# Mutating a minibinder against the CI repressor

A binder for this site on the CI repressor from Alphaproteobacteria must satisfy several kinds of chemistry at once. An exposed strand edge offers backbone hydrogen bonds, nonpolar side chains offer surface to bury, and the acidic residues among them need either water or a polar partner.

Target sequence: MTSDEFSSAAIALLRSAVGWQTAISKTLAVESRTVRRWLKDNETPPWVDARLAELIGAREISPWPRDEWLIGDSVAEDGRAREYIVHLMPPRFVARIVSLDENGLPDASEQPADVLSGVVYGANSETVLCEIDWIDEVPAGQMTALLEAACDAIDRA

Starting binder, 63 residues: MKRRKRLPYETFYFRNFKNPDTALEVAEAMRLLAKKAGEDARVRFEVDEEDKELIITIQDEDD

In silico complex, binder last:
Amino acid sequence: MTSDEFSSAAIALLRSAVGWQTAISKTLAVESRTVRRWLKDNETPPWVDARLAELIGAREISPWPRDEWLIGDSVAEDGRAREYIVHLMPPRFVARIVSLDENGLPDASEQPADVLSGVVYGANSETVLCEIDWIDEVPAGQMTALLEAACDAIDRA
Amino acid sequence: MKRRKRLPYETFYFRNFKNPDTALEVAEAMRLLAKKAGEDARVRFEVDEEDKELIITIQDEDD
């Protein structure tokens, strides 16, 4: 696998990007420096590829399915309830969910800066995403697909 | 940088999660966002197992 394929597979298996290199090294019974070497070389040994495929396959029978998207709300200092979606797999992000009125505009009570400060998506829904905070770097070619997937996740909730 | 939705005492309520490890993933995400915003913030989380609710609280480090 390439570094990108390996890191994506490892993070997906671990269900966490936090300390994932140390965690995957323990899972594979290798030193953390060995994992860093594979990342530098942009290639994992074939036995690593096979082992990750085996572990991922075994996980699929778990009673605990992976949460990719999480939707929640908060109460801001001004007393307003706000709704958010979180993408829990790289590239991770948090975005605010804003409802559109019958004219396709945010509610008049929304602050224009809050709506205009981010990318607005929602071509096929009554909602849009704004105030988008990226945690991980996003390849330019993936942003639209990710935000459309977020909208699909909102619609299924 | 604008510091709307100021820490401390902002509390987030996430619902419909299925994996008990999700709390750690969300807490780390919120911590990283606070760090990128230039906040010295502490992120606490609680899981209400009866209601399947994840409660995330972002606080100033001094609290």
């Amino acid at each position: 696998m390439t570094s990108d394929e390996f890191s994506s597979a490892a993070i997906a298996l671990l269900r966490s990007a936090v300390g994932w290199q140390t965690a995957i090294s323990k899972t594979l019974a290798v030193e953390s420096r060995t994992v860093r070497r594979w990342l530098k070389d942009n290639e994992t040994p074939p036995w690593v590829d096979a082992r990750l495929a085996e572990l991922i396959g075994a996980r699929e029978i778990s009673p605990w399915p992976r949460d990719e998207w999480l939707i929640g709300d908060s109460v801001a200092e001004d007393g307003r309830a706000r709704e958010y979606i979180v993408h829990l797999m790289p590239p991770r992000f948090v975005a605010r969910i804003v409802s559109l009125d019958e004219n396709g505009l945010p509610d008049a009570s929304e602050q224009p800066a809050d709506v205009l400060s981010g990318v607005v998506y929602g071509a096929n829904s009554e909602t849009v995403l704004c105030e988008i905070d990226w945690i991980d770097e996003v390849p330019a070619g993936q942003m639209t697909a990710l935000l459309e997937a977020a909208c699909d996740a909102i619609d299924r909730a | 940088m604008k510091r709307r939705k100021r820490l401390p005492y902002e509390t987030f309520y996430f619902r419909n999660f299925k994996n008990p490890d999700t709390a750690l993933e969300v807490a780390e995400a919120m911590r990283l966002l606070a760090k990128k915003a230039g906040e010295d913030a502490r992120v606490r989380f609680e899981v209400d197992e009866e209601d399947k609710e994840l409660i995330i609280t972002i606080q100033d480090e001094d609290d």

All structures and binding outcomes here are computed rather than measured.

In the starting model, the binder's first strand pairs with target I71 and D73, while its first helix lies across target W64, L88, V94 and I135. Each design mutates the working design, meaning the best so far, and is compared with it.

## Design 1: Y13->E, V26->I and E28->R

Binder Y13, on the first strand, pairs its backbone with target D73. In the binder's helix, V26 rests against target L88 and E28 grazes target R92. If the binder undergoes these mutations, the complex is predicted to form far less readily, so the starting design stays.

The variant cannot be placed reliably, leaving its contacts unknown. Glutamate beside an acidic residue or extra bulk at position 26 might be responsible, but neither is tested alone.

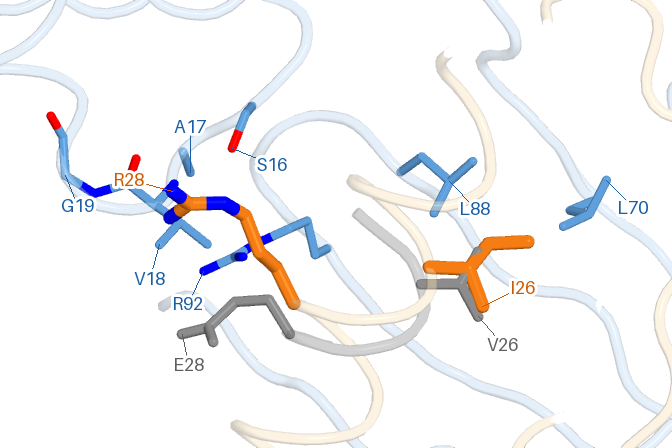
V26->I and E28->R near target L70, L88 and R92, with old side chains gray, new ones orange and target residues blue. These views use one predicted model apiece and draw its polar contacts as dashes; some don't hold up in repeat predictions, and the text doesn't count them.

## Design 2: F17->I

Binder F17, in the loop after the first strand, only brushes target D67 and L70. Next to the working design, the isoleucine variant is predicted to bind better, and it is carried forward.

I17 settles against target L70, while binder P20 and L24 gain contacts with target R15 and A12, respectively. A smaller aliphatic side chain may let the loop and helix seat more comfortably.

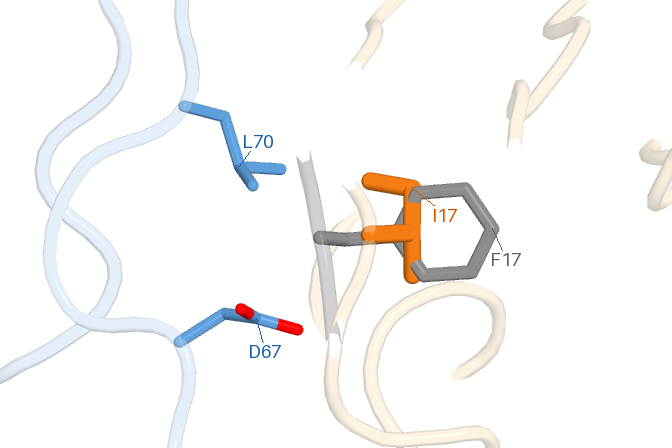
F17->I beside target D67 and L70.

## Design 3: F14->S, R31->M and R44->E

Binder F14 projects from the first strand onto target L70, I71, G72 and V86. Binder R31 in the helix and R44 in the second strand have no lasting target contact. With these mutations in place, modelled binding is worse, and they are dropped.

S14 still meets target L70 and hydrogen bonds to the I71 backbone, but no longer covers G72 or V86. Contacts also rearrange further along the strand. Lost nonpolar burial is the likeliest cause, though the charge changes could contribute.

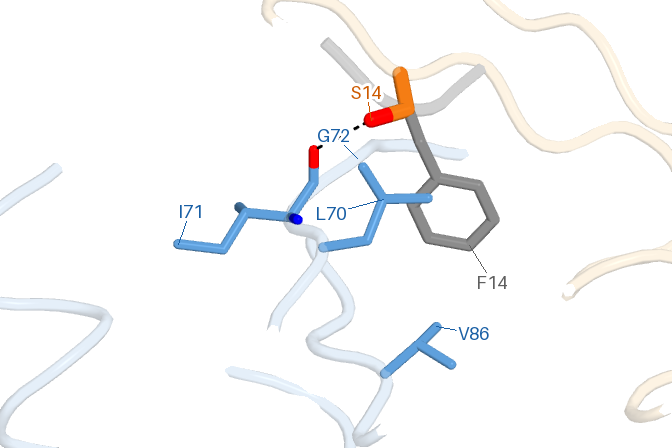
F14->S among target L70, I71, G72 and V86.

## Design 4: Y13->H, I17->V and N19->D

Binder Y13 pairs with target D73. In the binder's loop, I17 contacts target L70, and N19 hydrogen bonds to target P65 and D67. The mutated complex is expected to be about as tight as before, so the working design stands.

H13 and D19 preserve the bonds made by their backbones, which may explain the tolerance. The P65 contact disappears and V17 scarcely reaches L70, while binder R6 gains a salt bridge to target D133.

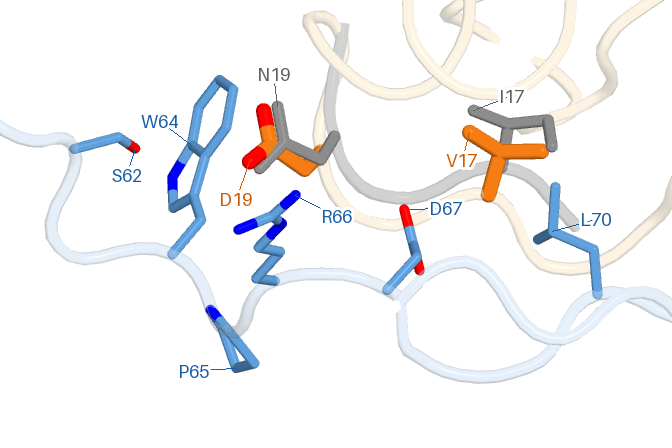
N19->D and I17->V near target P65, D67 and L70.

## Design 5: L24->Y

Binder L24, in the helix, leans on target A12. If it becomes tyrosine, the complex is predicted to form about as readily, and the mutation is not adopted.

The ring covers target S8 as well as A12. Touching a little more of this surface apparently adds little.

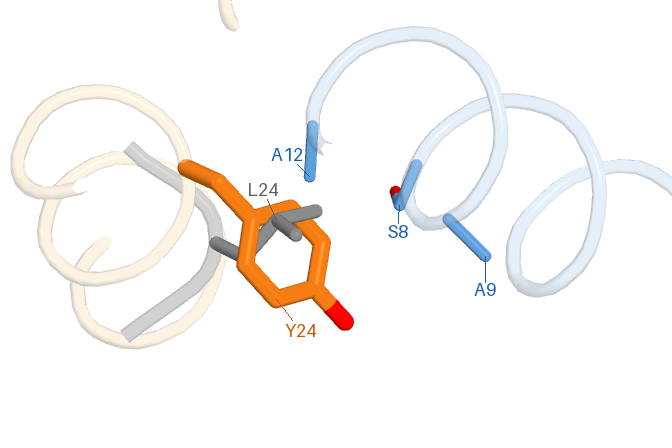
L24->Y beside target S8, A9 and A12.

## Design 6: K36->P

Further along the helix, binder K36 hydrogen bonds to the backbone of target W134. Compared with the working design, the proline variant is predicted to bind about equally well. Lysine stays.

P36 makes no persistent contact. The lost bond is probably worth little, as is common where water can take the partner's place.

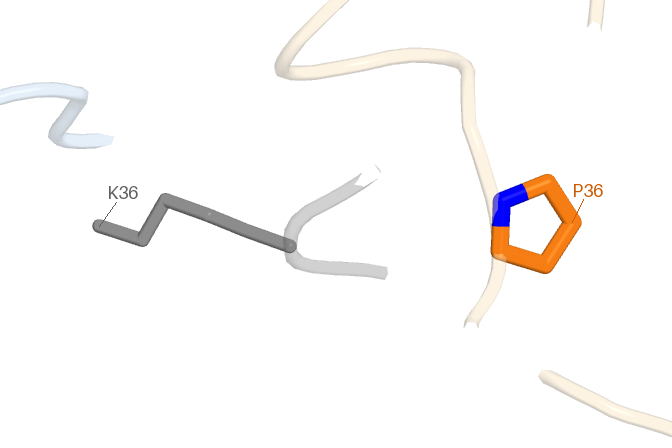
K36->P, with no target residue near enough to draw.

## Design 7: D21->E and L24->Y

In the binder's helix, D21 lightly touches target A12 and R15, and L24 rests on target A12. With both mutations in place, the binder is expected to bind better, and this becomes the working design.

E21 forms a salt bridge with target R15. Y24 lies against that same arginine and hydrogen bonds to its backbone, while binder P20 loses contact with it. Since L24->Y alone is neutral, D21->E appears to matter here, either itself or by helping the tyrosine find a different seat.

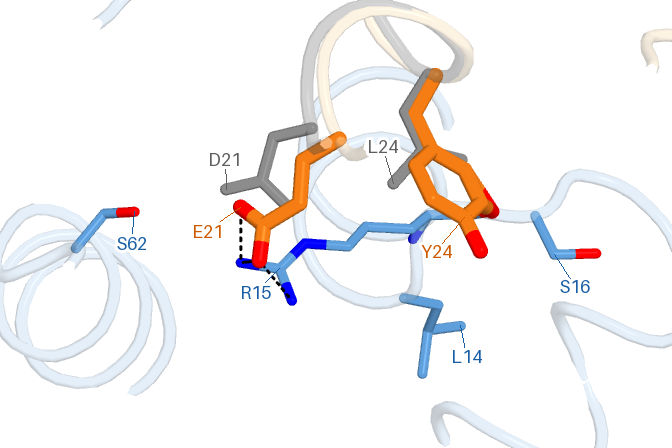
D21->E and L24->Y near target L14, R15, S16 and S62.

## Design 8: N16->K, T22->Y and Y24->V

Binder loop residue N16 grazes target D67. In the binder's helix, T22 hydrogen bonds to that aspartate and touches target L70, while Y24 holds target R15. The complex bearing these mutations is predicted to be looser, and none is kept.

K16 remains at the fringe, Y22 turns to target R66, and V24 loses steady contact. Binder N19 and P20 also come away from target W64. Replacing a compact threonine with a large ring, removing the Y24 contacts, or both may unsettle the start of the helix.

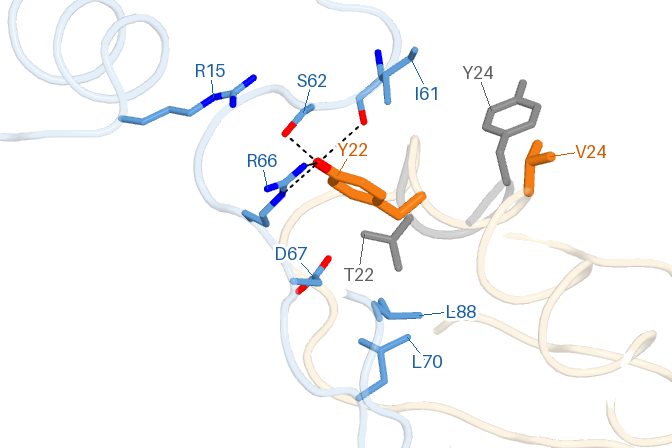
T22->Y and Y24->V near target R15, R66, D67 and L70.

## Design 9: E25->D

Binder E25, in the helix, skims target R66, D67 and L88. If it shortens to aspartate, the modelled complex forms about as readily, so the working design is unchanged.

D25 brushes only L88, and binder R4 comes near the like-charged target R80. Keeping the same charge at a marginal position probably alters little.

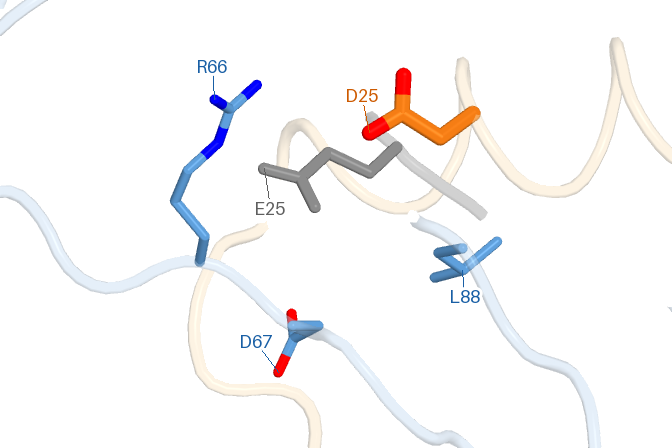
E25->D near target R66, D67 and L88.

## Design 10: N16->K, E25->D and V26->A

Binder N16 in the loop and E25 in the helix make only glancing contacts around target D67, while binder V26 sits against target L88. Next to the working design, this variant is predicted to bind better. All three mutations are carried forward.

The new contacts are faint and do not explain the gain: K16 with target D67 and A157, D25 with target R66 and L88, and A26 with target L70 and L88. E25->D alone is neutral, which points to the other mutations or to the combination. Alanine might relieve crowding, consistent with the larger isoleucine in design 1, and lysine might suit the acidic surroundings.

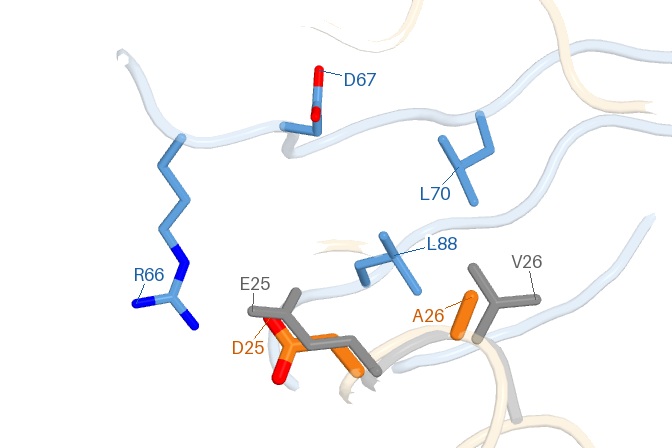
E25->D and V26->A near target R66, D67, L70 and L88.

## Design 11: I17->V

Binder loop residue I17 now only grazes target D67 and L70. With valine in its place, computed binding is about the same, and isoleucine is retained.

V17 makes the same light contacts. The earlier benefit at this position may therefore owe more to removing phenylalanine than to any particular contact made by isoleucine.

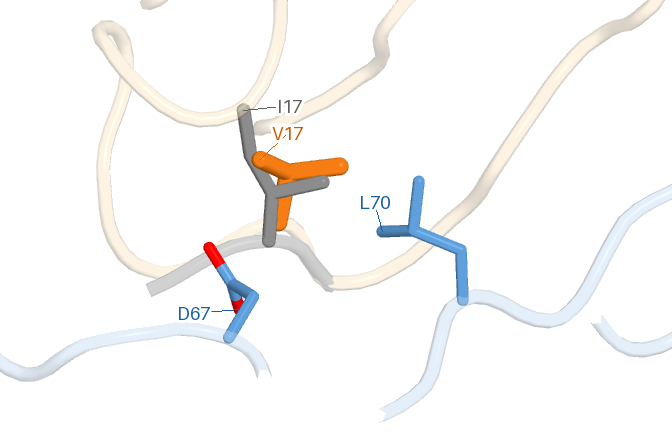
I17->V beside target D67 and L70.

## Design 12: F12->M, E21->D and L32->F

Binder F12, on the first strand, lies against target S74 and Y84. In the binder's helix, E21 forms salt bridges with target R15 and R59, and L32 meets target I135. The resulting complex is predicted to be about as tight, so the working design remains.

The binder shifts, losing backbone pairing with target V75 and gaining loop contacts around target W64 to R66. Yet M12 still contacts target Y84, D21 keeps its salt bridges, and F32 stays on target I135. Preserving each side chain's general character may be enough.

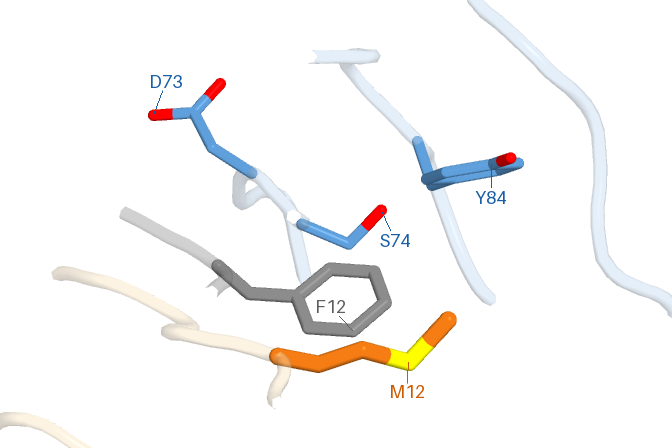
F12->M beside target D73, S74 and Y84.

## Design 13: M30->R

Binder M30, in the helix, is just within reach of target V86 and V94. If it becomes arginine, the complex is predicted to form far less readily, and the mutation is rejected.

R30 finds no stable partner on the target. Binder R15 loses its packing against target I71, though binder Y24 gains contact with target A12. These modest changes hardly explain so large an effect. A plausible cause is the cost of putting a charge in a nonpolar space, which could disturb the interface or the binder's own fold.

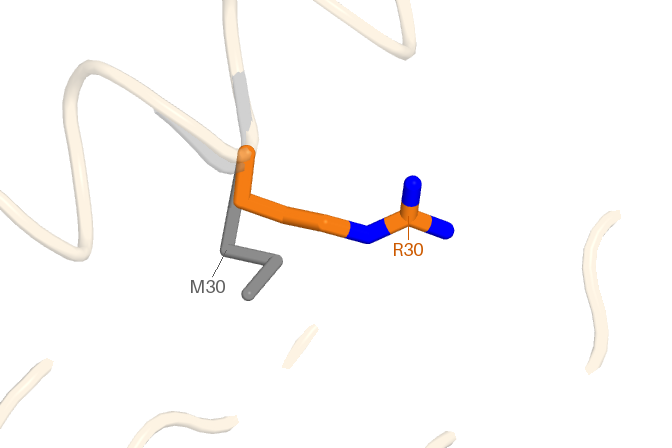
M30->R, with no target residue near enough to draw.

## Design 14: F12->L

Binder F12 contacts target S74 and Y84 from the first strand. Relative to the working design, the leucine variant is expected to bind about equally well. Phenylalanine stays.

L12 keeps both partners while neighboring strand contacts rearrange. Together with the methionine variant, this suggests that nonpolar bulk suffices here without an aromatic ring.

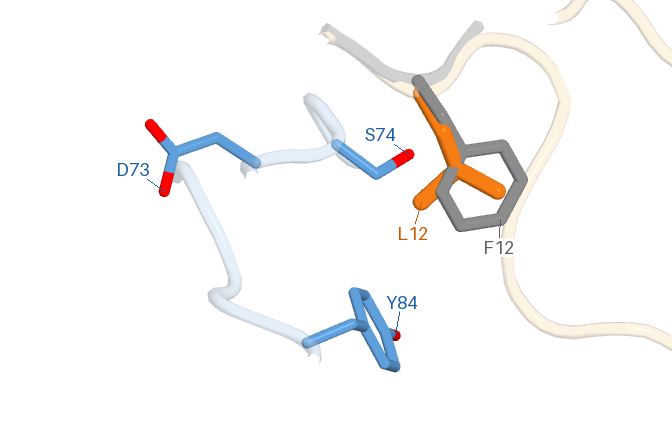
F12->L beside target D73, S74 and Y84.

## Design 15: Y9->K

Binder Y9, in the loop before the first strand, lightly touches target A76 and E77. With lysine in place, predicted binding is better, and the mutation joins the working design.

K9 lies against target E77 and hydrogen bonds to it through its own backbone, extending the pairing between the chains. Binder R6 also gains a salt bridge to E77. A flexible, positive residue may help the loop settle beside this glutamate, although K9 itself forms no salt bridge.

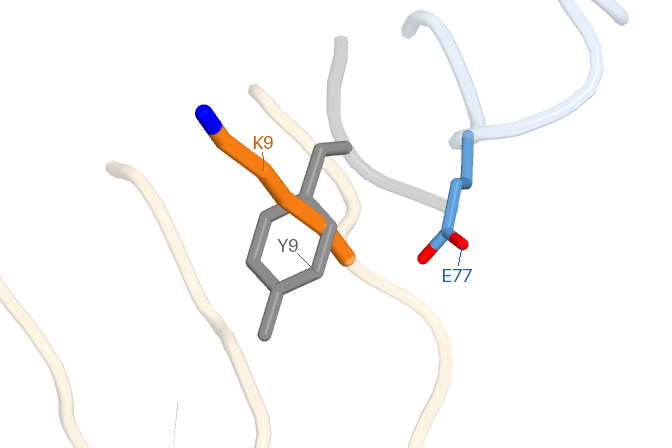
Y9->K beside target E77.

## Design 16: E21->K

Binder E21, early in the helix, pairs its charge with target R15 and R59. The complex with lysine here is predicted to be about as tight as before, and glutamate is kept.

K21 has no steady target contact. Losing the salt bridges costs little, perhaps because they are exposed and lysine can turn toward water. This cautions against crediting the gain in design 7 to charge pairing alone.

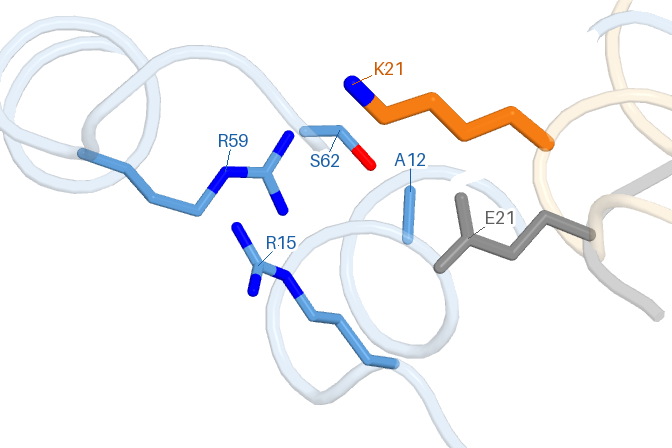
E21->K near target A12, R15, R59 and S62.

## Design 17: R6->H

Binder R6, in the N-terminal loop, forms a salt bridge with target E77. If it becomes histidine, the complex is expected to form about as readily. Arginine stays.

H6 makes no lasting contact. The bridge thus seems dispensable, leaving the contacts of K9 as the likelier source of the gain in design 15.

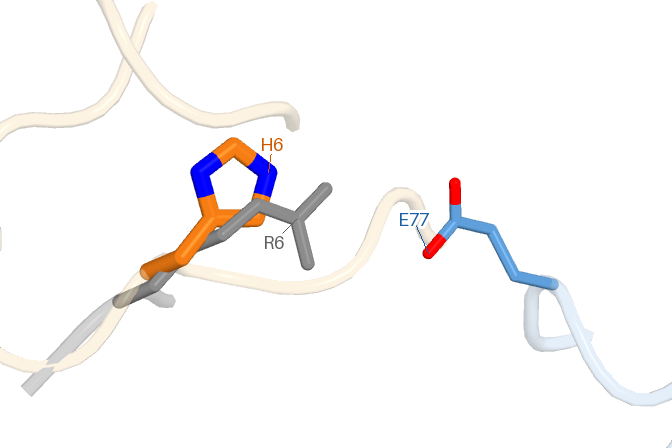
R6->H near target E77.

## Design 18: E10->D, K18->L and L32->F

Binder E10, on the first strand, hydrogen bonds to target S74 and touches target A76. Binder K18 in the loop contacts target D67, and binder L32 in the helix meets target I135. Next to the working design, this variant is predicted to bind worse and is discarded.

D10 keeps A76 but loses S74, and binder R6 and K9 lose their bonds to target E77. L18 retains its backbone bond to D67 and adds contact with target P65, while F32 stays on I135. The shorter aspartate may loosen the adjoining loop, but no variant isolates it.

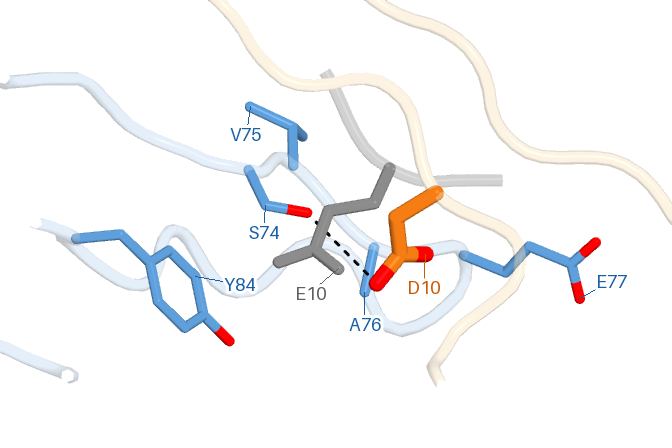
E10->D near target S74, A76 and E77.

## What this target wants from a binder

The best overall is design 15, which carries Y9->K, N16->K, F17->I, D21->E, L24->Y, E25->D and V26->A. It is predicted to bind far better than the start, with a confidently modelled interface.

Final sequence: MKRRKRLPKETFYFRKIKNPETAYDAAEAMRLLAKKAGEDARVRFEVDEEDKELIITIQDEDD

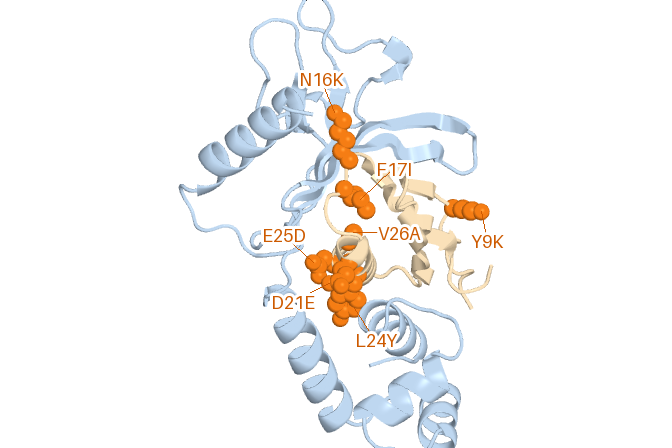
The final complex, with the target pale blue, the binder pale orange and side chains that differ from the start as orange spheres.

The predictions favor extended backbone pairing, with binder positions 9, 11, 13 and 15 matched to target E77, V75, D73 and I71. Along this stretch they favor lysine over tyrosine at 9 and, less certainly, keeping E10 and the large nonpolar F14. Position 12 accepts several nonpolar side chains. Binder R15 forms salt bridges with target D73 and E83, and binder L33 covers target V94 and I135, though neither is varied.

In the binder's loop and helix, the models favor a compact aliphatic residue at 17 and methionine over arginine at 30. Evidence from combined mutations supports lysine at 16, threonine at 22 to bond with target D67, tyrosine at 24 and a small residue at 26. The side-chain bonds at binder positions 6, 21 and 36 appear individually dispensable.

The clearest change to avoid is arginine at 30, beside the target's valines. The predictions also disfavor combinations that strip the ring from 14, enlarge 22 or 26, or break the backbone pairing with target E77.